# Nanobody design against a DUF7793 domain-containing protein

The target was a DUF7793 domain-containing protein from a Sphingobacteriaceae bacterium, and the sequence used may be one domain of it. The site lay along one face of a helix and the loops beside it. No assay was run, so all structures and binding outcomes here are computational predictions rather than measurements.

Target sequence: MTQNNITETRTASIHIDKNDIVIITMKNCGKVDEYDVLDFNLVLRHLTGGKPVLKLFDGRANWSMDRKAKERAKLENSAHHTLARAVVVSNFIKAALFKYLHELGKKGFPQEFFTDKDEAYKWLLSLKEKPKG

Starting nanobody (VHH, 117 residues): QVQLQESGGGLVQPGGSLRLSCAASGSLSRFDARGWYRQAPGKQRELVAAILRRGGTIYADSVKGRFTISRDNAKNTVYLQMNSLKPEDTAVYYCTAYDYDTEETYWGQGTQVTVSS

Predicted structure:
Amino acid sequence: MTQNNITETRTASIHIDKNDIVIITMKNCGKVDEYDVLDFNLVLRHLTGGKPVLKLFDGRANWSMDRKAKERAKLENSAHHTLARAVVVSNFIKAALFKYLHELGKKGFPQEFFTDKDEAYKWLLSLKEKPKG
Amino acid sequence: QVQLQESGGGLVQPGGSLRLSCAASGSLSRFDARGWYRQAPGKQRELVAAILRRGGTIYADSVKGRFTISRDNAKNTVYLQMNSLKPEDTAVYYCTAYDYDTEETYWGQGTQVTVSS
Repeated sequence: MTQNNITETRTASIHIDKNDIVIITMKNCGKVDEYDVLDFNLVLRHLTGGKPVLKLFDGRANWSMDRKAKERAKLENSAHHTLARAVVVSNFIKAALFKYLHELGKKGFPQEFFTDKDEAYKWLLSLKEKPKG
Repeated sequence: QVQLQESGGGLVQPGGSLRLSCAASGSLSRFDARGWYRQAPGKQRELVAAILRRGGTIYADSVKGRFTISRDNAKNTVYLQMNSLKPEDTAVYYCTAYDYDTEETYWGQGTQVTVSS
């Protein structure tokens, strides 16, 4: 896999690294609308082929979501294409957003919050090393 | 019913340029995601470039830096500017449109691009 897999949307940079972890870095894009969410999901489907993946979401940039974007994102988060997600945030307001977007039912996926991107990455790697556990 | 019409294909020498156009008609939203695929003889169809509703772009690694996708929303038309063409770019090029509301993908009939001495 090459470093040329980086894809940009208006709101994020997205790529898959050498360990098959999808790296998502939010931009200072202001308000995210529902079509930003739809564009983002098309990029993910293209990059992953629709397969379940580990995701590192660096959400520390300055952005927010309007109501329709939140509703769309919640529907997309109920999708079965996430094995686990590490979320890097600078404050609890963004953590609360991701908890809202994450459905915590019995069929949900593991999600953890971090303030340090390297710790988030290490956590995701630990899940790869224990797929049988 | 969505209809897509490609134009601009042809024969060009290595290092040359072509510009493909794809006009859409019918009920398709002019803000939906649009793209180009290509298929060379004996090969699988592959994504070349896509332009997203909010302006993001996707390029295949093999064309990045040489090809540029753009759109004119007033004309419901997308363009693929192909520079520094190589024999490996020889293929039938198909334009596509993705309708966010119906989640369907529409395909044009294709236009031949041949890069040869």

Residues are numbered sequentially along each chain, not by an antibody scheme. The starting nanobody laid CDR2 and CDR3 against a target helix that presented acidic Asp36 and Asp39, the largely nonpolar Tyr35, Leu38, Leu42 and Val43, and then Arg45 and His46. Each step mutated the best design so far, called the baseline, and was compared with it.

## 1. A33S, R34M and L52F

Modeling suggested that, with A33S, R34M and L52F, the binder lost affinity for the target. In the baseline's CDR1, Ala33 had only grazed the target's Leu42 and Arg34 had made no lasting contact. Leu52 in CDR2 had rested against the target's Asp39 and Leu42. The variant could not be placed reliably, so the loss could not be traced to the added hydroxyl, the removed charge or the larger ring. The starting design remained the baseline.

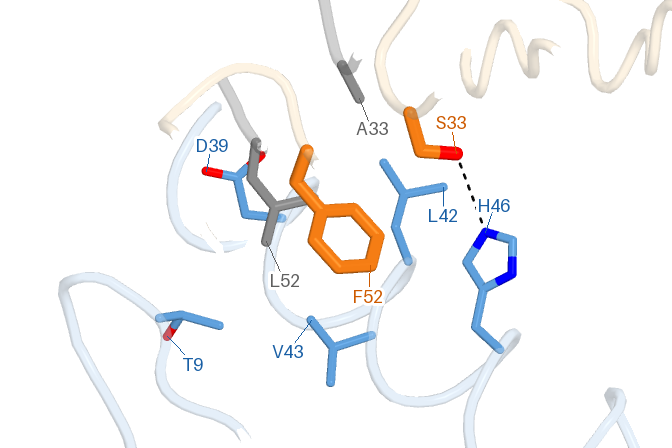
L52F and A33S near target Thr9, Asp39, Leu42, Val43 and His46, with old side chains in gray, new ones in orange and target residues in blue. Throughout, dashed lines are the polar contacts of just the one model drawn; the description keeps to bonds found in a majority of the models.

## 2. L52V and Y100M

L52V with Y100M weakened predicted binding. The binder's Tyr100, in CDR3, had lain against the target's Tyr35, Leu38 and Leu42 and hydrogen-bonded to Asp39. Methionine lacks both the ring and the hydroxyl, while valine at 52 has less reach toward the helix than leucine. Either could have mattered, but the model settled on no pose, and neither was kept.

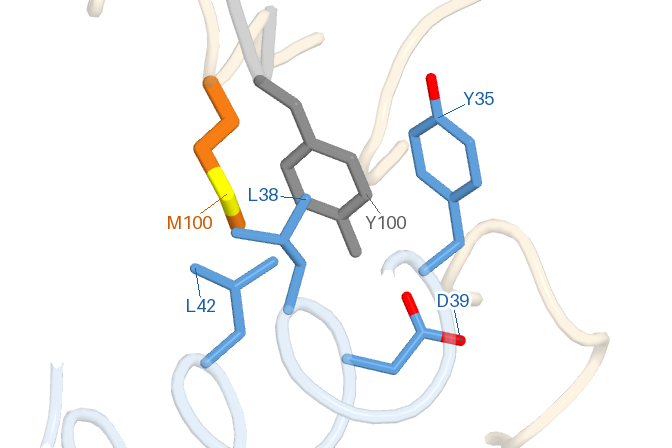
Y100M, with the variant laid onto the earlier design's pose, beside target Tyr35, Leu38, Asp39 and Leu42.

## 3. L52F, R54A and I58F

The combination of L52F, R54A and I58F, all in CDR2, gave a looser predicted binder than the baseline. The binder's Arg54 had formed salt bridges with the target's Asp33 and Asp36 and touched Tyr35 and Asp39, although it also sat near the like-charged Arg10. Binder Ile58 had covered the target's Val43 and His46. Losing the salt bridges or accommodating two new rings may have been costly, but no dependable pose emerged to show which. The baseline stood.

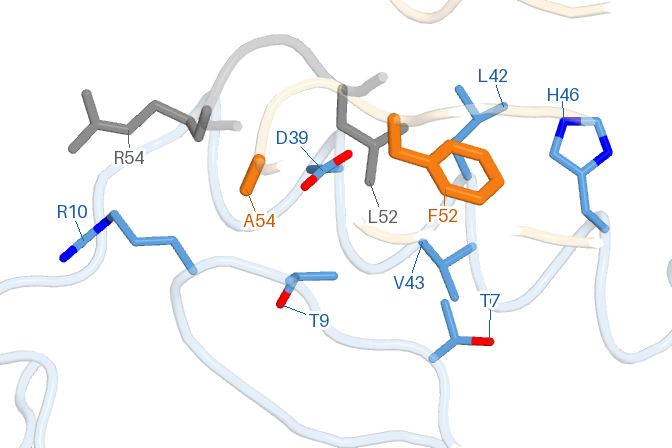
R54A and L52F with target Thr7, Thr9, Arg10, Asp39, Leu42, Val43 and His46.

## 4. I58V and Y100T

When I58V and Y100T were introduced, the model predicted looser binding. Both shortened a binder side chain that had lain on the target helix, one over Val43 and His46 and the other over Tyr35, Leu38 and Leu42. Reduced coverage was a plausible cause, though the variant's placement was too uncertain to check it. Both mutations were dropped.

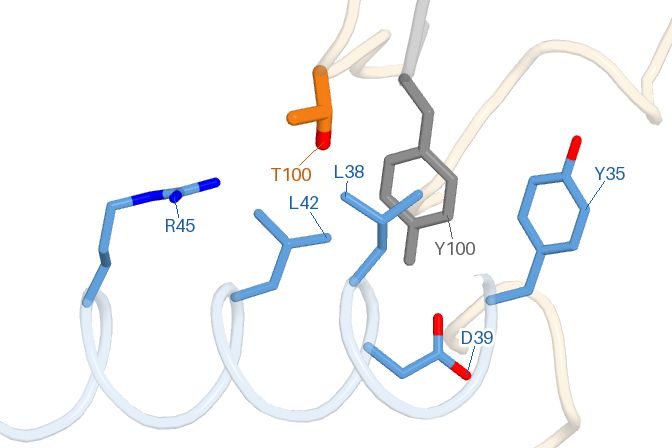
Y100T, with the variant laid onto the earlier design's pose, beside target Tyr35, Leu38, Asp39, Leu42 and Arg45.

## 5. T57I and Y100N

T57I with Y100N was likely an improvement in computed binding. The binder's Ile57, in CDR2, brushed the target's Thr7 and Glu8 just as threonine had. Binder Asn100 kept only the contact with target Leu38, giving up the tyrosine's other packing and its hydrogen bond.

The mutated residues' own contacts thus did not explain the gain. Elsewhere, the backbone of binder Gly55 gained a hydrogen bond to target Asp39, and binder Arg54 no longer lay against target Arg10. A better-seated CDR2 with less charge repulsion may have been responsible, but neither mutation could be credited alone. Both entered the baseline.

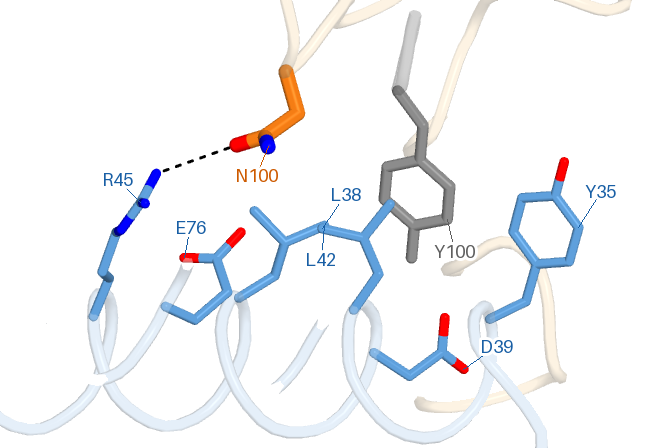
Y100N with target Tyr35, Leu38, Asp39, Leu42, Arg45 and Glu76.

## 6. L52V and N100G

Introducing L52V and N100G lowered predicted affinity sharply. Valine shortened the binder side chain that met the target's Asp39 and Leu42, and glycine removed the one that met Leu38 while making CDR3 more flexible. No reliable complex resulted, and the baseline was unchanged. L52V had now appeared in two weaker designs, but each time alongside a mutation at 100.

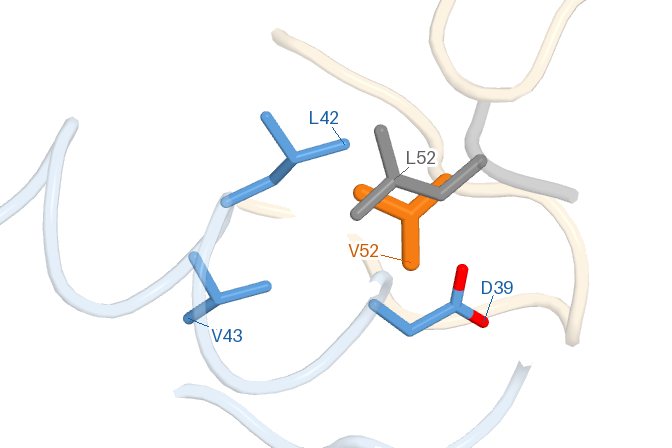
L52V with target Asp39, Leu42 and Val43.

## 7. R53L, G55L and G56S

Modeling suggested that, upon R53L, G55L and G56S, the binder lost much of its affinity. All three CDR2 residues had hydrogen-bonded to the target's Asp39 through their backbones, and Arg53 had also leaned on target Tyr35. Glycine permits backbone angles that other residues disfavor, so replacing two may have distorted the turn around Asp39. Without a trustworthy pose this remained an inference, and the mutations were discarded.

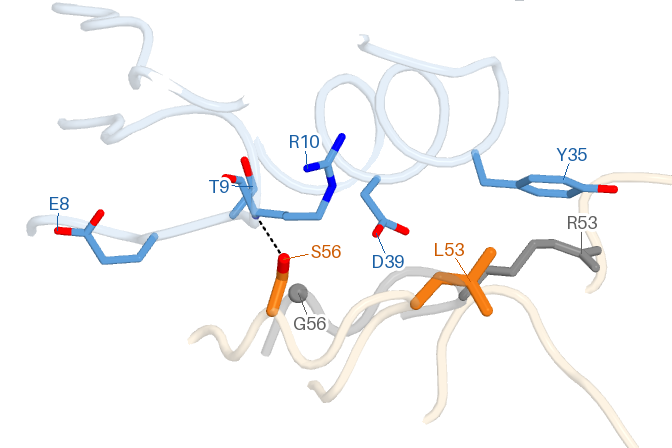
G56S and R53L with target Glu8, Thr9, Arg10, Tyr35 and Asp39.

## 8. A33E

A33E greatly strengthened predicted binding. The binder's Ala33 had made no consistent contact in the baseline, whereas Glu33 reached the target's His46, hydrogen-bonding to it and lying against it. The binder's framework Leu47 also came to rest on that histidine, while Gly55 lost its backbone bond to target Asp39.

As the only mutation, A33E accounted for the gain. Glutamate probably suited the site because it had the length to reach the imidazole and a carboxylate to accept its hydrogen bond. It was carried forward.

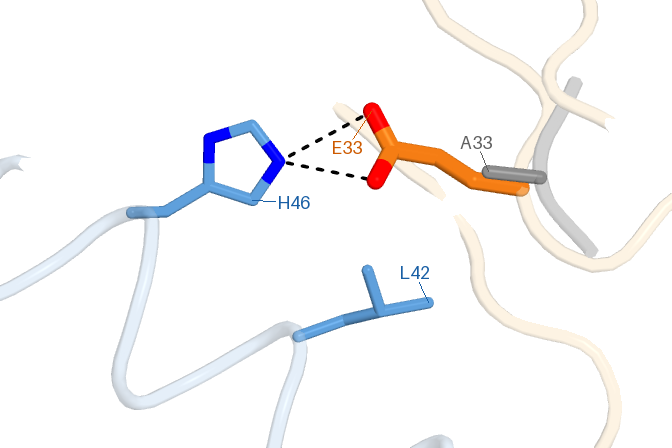
A33E with target Leu42 and His46.

## 9. I58T

I58T yielded a far looser predicted binder than the baseline. The binder's Ile58 had sat firmly on the target's Val43 and His46, but Thr58 only skimmed those residues and Thr7. Threonine retains the branched shape yet is smaller and polar, so this single mutation suggested that the patch needed hydrophobic bulk. Isoleucine stayed in the baseline.

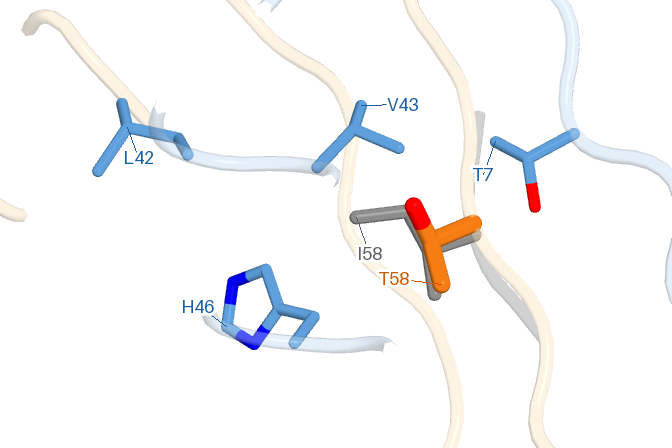
I58T with target Thr7, Leu42, Val43 and His46.

## 10. R54W and D101N

With R54W and D101N introduced, the model predicted much looser binding. The binder's Arg54 had paired with the target's Asp33 and Asp36, whereas Asp101 in CDR3 had no regular partner. A bulky, neutral tryptophan cannot replace those salt bridges, which made R54W the likelier cause. However, it was not tested alone and the variant had no credible pose. Neither mutation was retained.

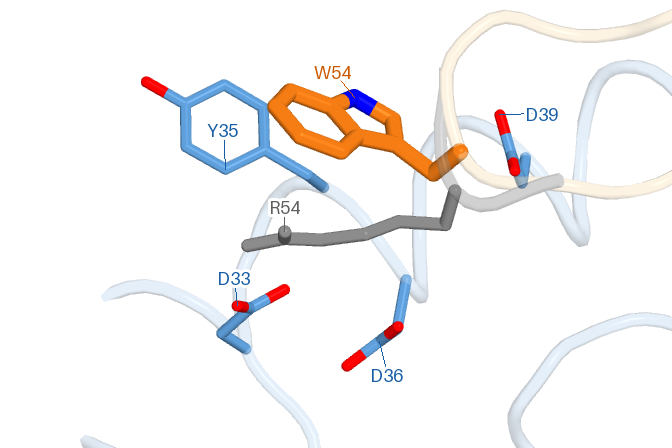
R54W with target Asp33, Tyr35, Asp36 and Asp39.

## 11. E104K

E104K was likely a wash for computed binding. This CDR3 position made no sustained contact with the target as either glutamate or lysine, which probably explained why a full charge reversal mattered so little. The baseline kept Glu104.

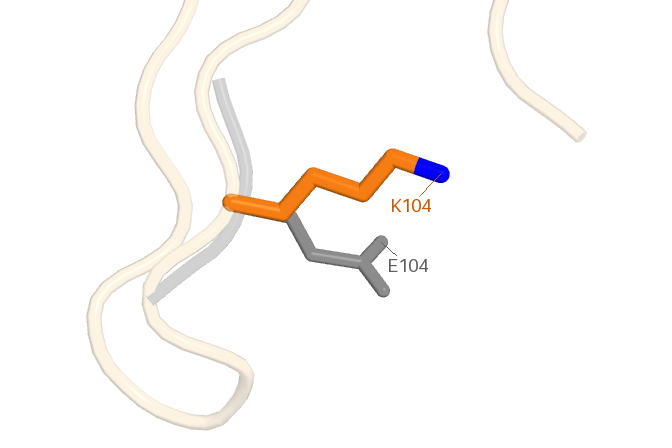
E104K, with no target residue close enough to be drawn.

## 12. L52R and G55S

Introducing L52R and G55S cut predicted affinity substantially. The binder's Leu52 had lain on the target's Asp39 and Leu42, and Gly55 had only just reached Asp39. Arginine might seem a good partner for that aspartate, but it would also bring a charge against nonpolar Leu42, and serine could constrain the turn. The model found no convincing pose to distinguish these possibilities, and the baseline held.

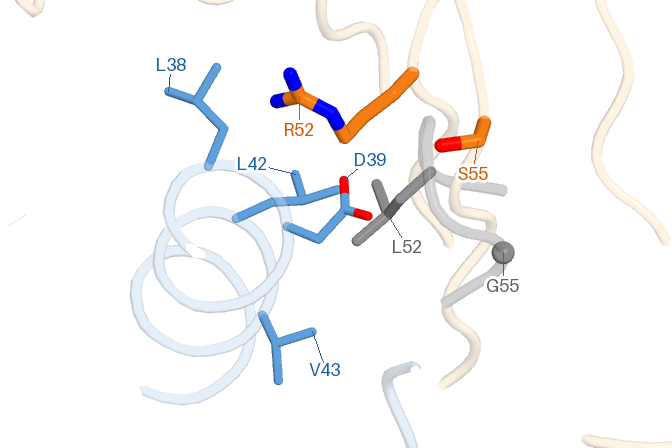
L52R and G55S with target Leu38, Asp39, Leu42 and Val43.

## 13. R54Y, G56L and I58S

Modeling suggested that, with R54Y, G56L and I58S, the binder lost a great deal of affinity. It also adopted a different pose. Binder Tyr54 lay on the target's Leu38 and Arg72 instead of pairing with Asp33 and Asp36. Binder Leu56 met target Tyr35, where glycine had grazed Glu8, Thr9 and Asp39. Binder Ser58 hydrogen-bonded to target Asp39, leaving Val43 and His46 behind.

These new contacts apparently did not make up for the lost salt bridges and hydrophobic packing. None of the mutations was kept.

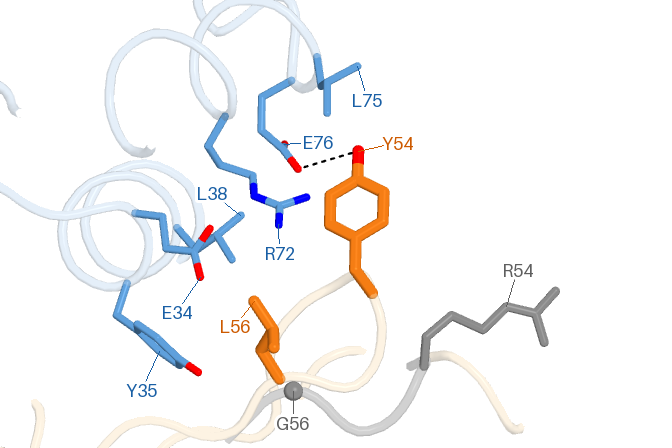
R54Y and G56L, with the old binder laid onto the new pose, beside target Glu34, Tyr35, Leu38, Arg72, Leu75 and Glu76.

## 14. L52F, I58L and D99I

L52F, I58L and D99I together strengthened predicted binding. Binder Phe52 kept leucine's contacts with the target's Asp39 and Leu42 and extended over Val43 and His46. Binder Leu58 left Val43, stayed on His46 and reached the target's Thr7 and Leu47. Position 99 in CDR3 stayed clear of the target before and after. The binder's Gly55 regained its backbone bond to target Asp39, while Arg54 lost its salt bridge to Asp36.

The ring and the leucine appeared to share out a wider patch between them, although no mutation was isolated. L52F had featured in the weaker designs of steps 1 and 3, so its value may have depended on its neighbors. All three mutations joined the baseline.

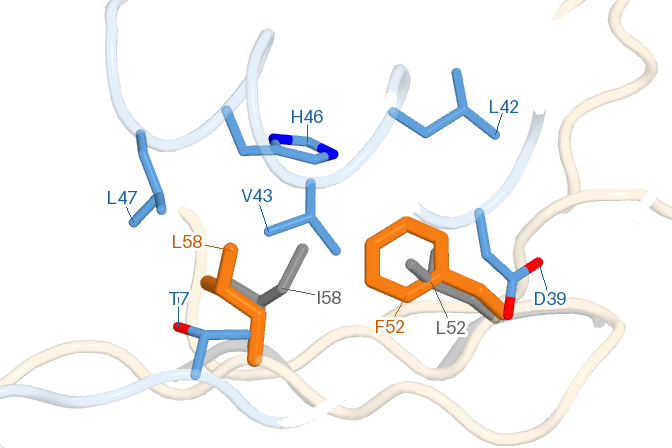
I58L and L52F with target Thr7, Asp39, Leu42, Val43, His46 and Leu47.

## 15. L28I

L28I produced about as tight a predicted binder as the baseline. Neither side chain at this CDR1 position engaged the target consistently, so exchanging one hydrophobic isomer for another probably had little to alter. Leu28 was retained.

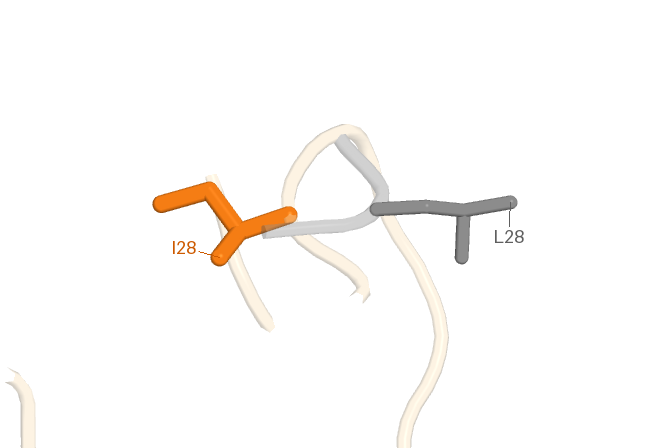
L28I, with no target residue near enough to be drawn.

## 16. R53M, R54K and Y98F

When R53M, R54K and Y98F were introduced, predicted binding became far looser. Binder Met53 preserved arginine's contact with the target's Tyr35 and its backbone bond to Asp39. Binder Lys54 kept the salt bridge to target Asp33 and added one to Asp36, but came close to the positive Arg10. Phe98 in CDR3 still touched target Leu42 but, lacking tyrosine's hydroxyl, lost the hydrogen bond to Arg45.

The repulsion and the missing hydrogen bond were plausible contributors, though so much was preserved that the contacts only partly explained the size of the loss. The baseline was kept.

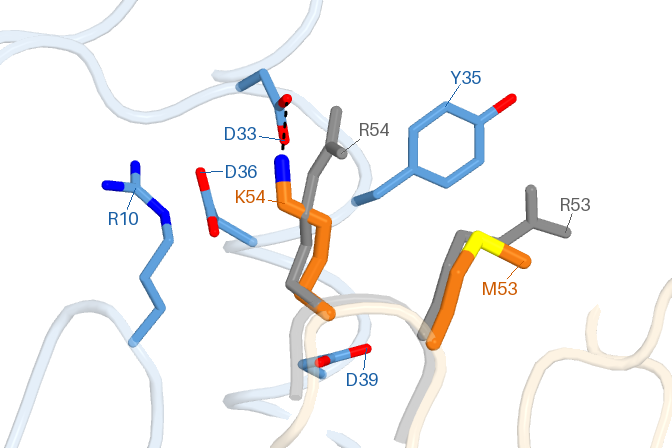
R54K and R53M with target Arg10, Asp33, Tyr35, Asp36 and Asp39.

## The resulting design

The best design came from step 14 and carried A33E, L52F, T57I, I58L, D99I and Y100N. Its predicted binding was far better than that of the starting nanobody, and its interface was modeled with confidence.

Final sequence: QVQLQESGGGLVQPGGSLRLSCAASGSLSRFDERGWYRQAPGKQRELVAAIFRRGGILYADSVKGRFTISRDNAKNTVYLQMNSLKPEDTAVYYCTAYINDTEETYWGQGTQVTVSS

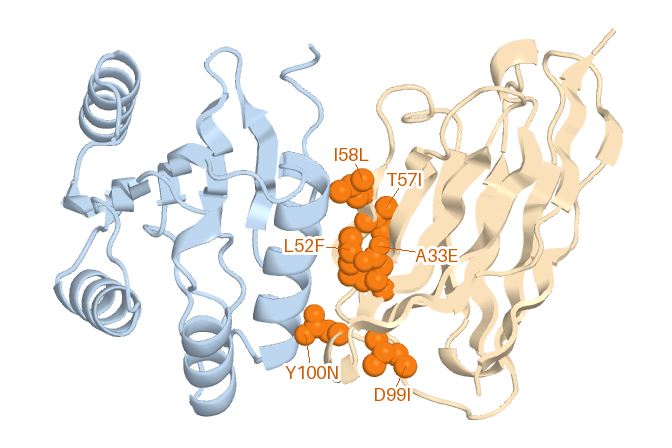
The whole final complex, with the target in pale blue, the binder in pale orange and side chains that differ from the start as orange spheres.

## What this target wants from a binder

The predictions favored a binder that surrounded the target's His46 and covered the nonpolar surface beside it. The clearest evidence, from single mutations, supported glutamate at binder position 33 to hydrogen-bond with the histidine and a sizable hydrophobic side chain at 58. The best design combined Leu58 with Phe52 over target Leu42 and Val43, and its framework Leu47 also met His46.

Toward the helix's acidic end, the predictions favored keeping the binder's Arg53, Arg54, Gly55 and Gly56. Their backbones bonded to target Asp39, both arginines lay on Tyr35, and Arg54 paired with Asp33. In CDR3, Tyr98 supplied a ring for target Leu42 and a hydroxyl for Arg45, while the smaller Asn100 sufficed beside Leu38. The binder's Ile57, Tyr59, Asp61 and Lys64 added hydrogen bonds to the target's N-terminal loop at Asn5, Ile6 and Glu8.

The firmest thing to avoid was a small polar residue at binder position 58. Designs that replaced Arg54 or the two glycines, or put valine or arginine at 52, also had weaker predicted binding, though always with other mutations present. Positive charge close to the target's Arg10 looked unfavorable, and the mutations tried at binder positions 28 and 104, away from the interface, made little predicted difference.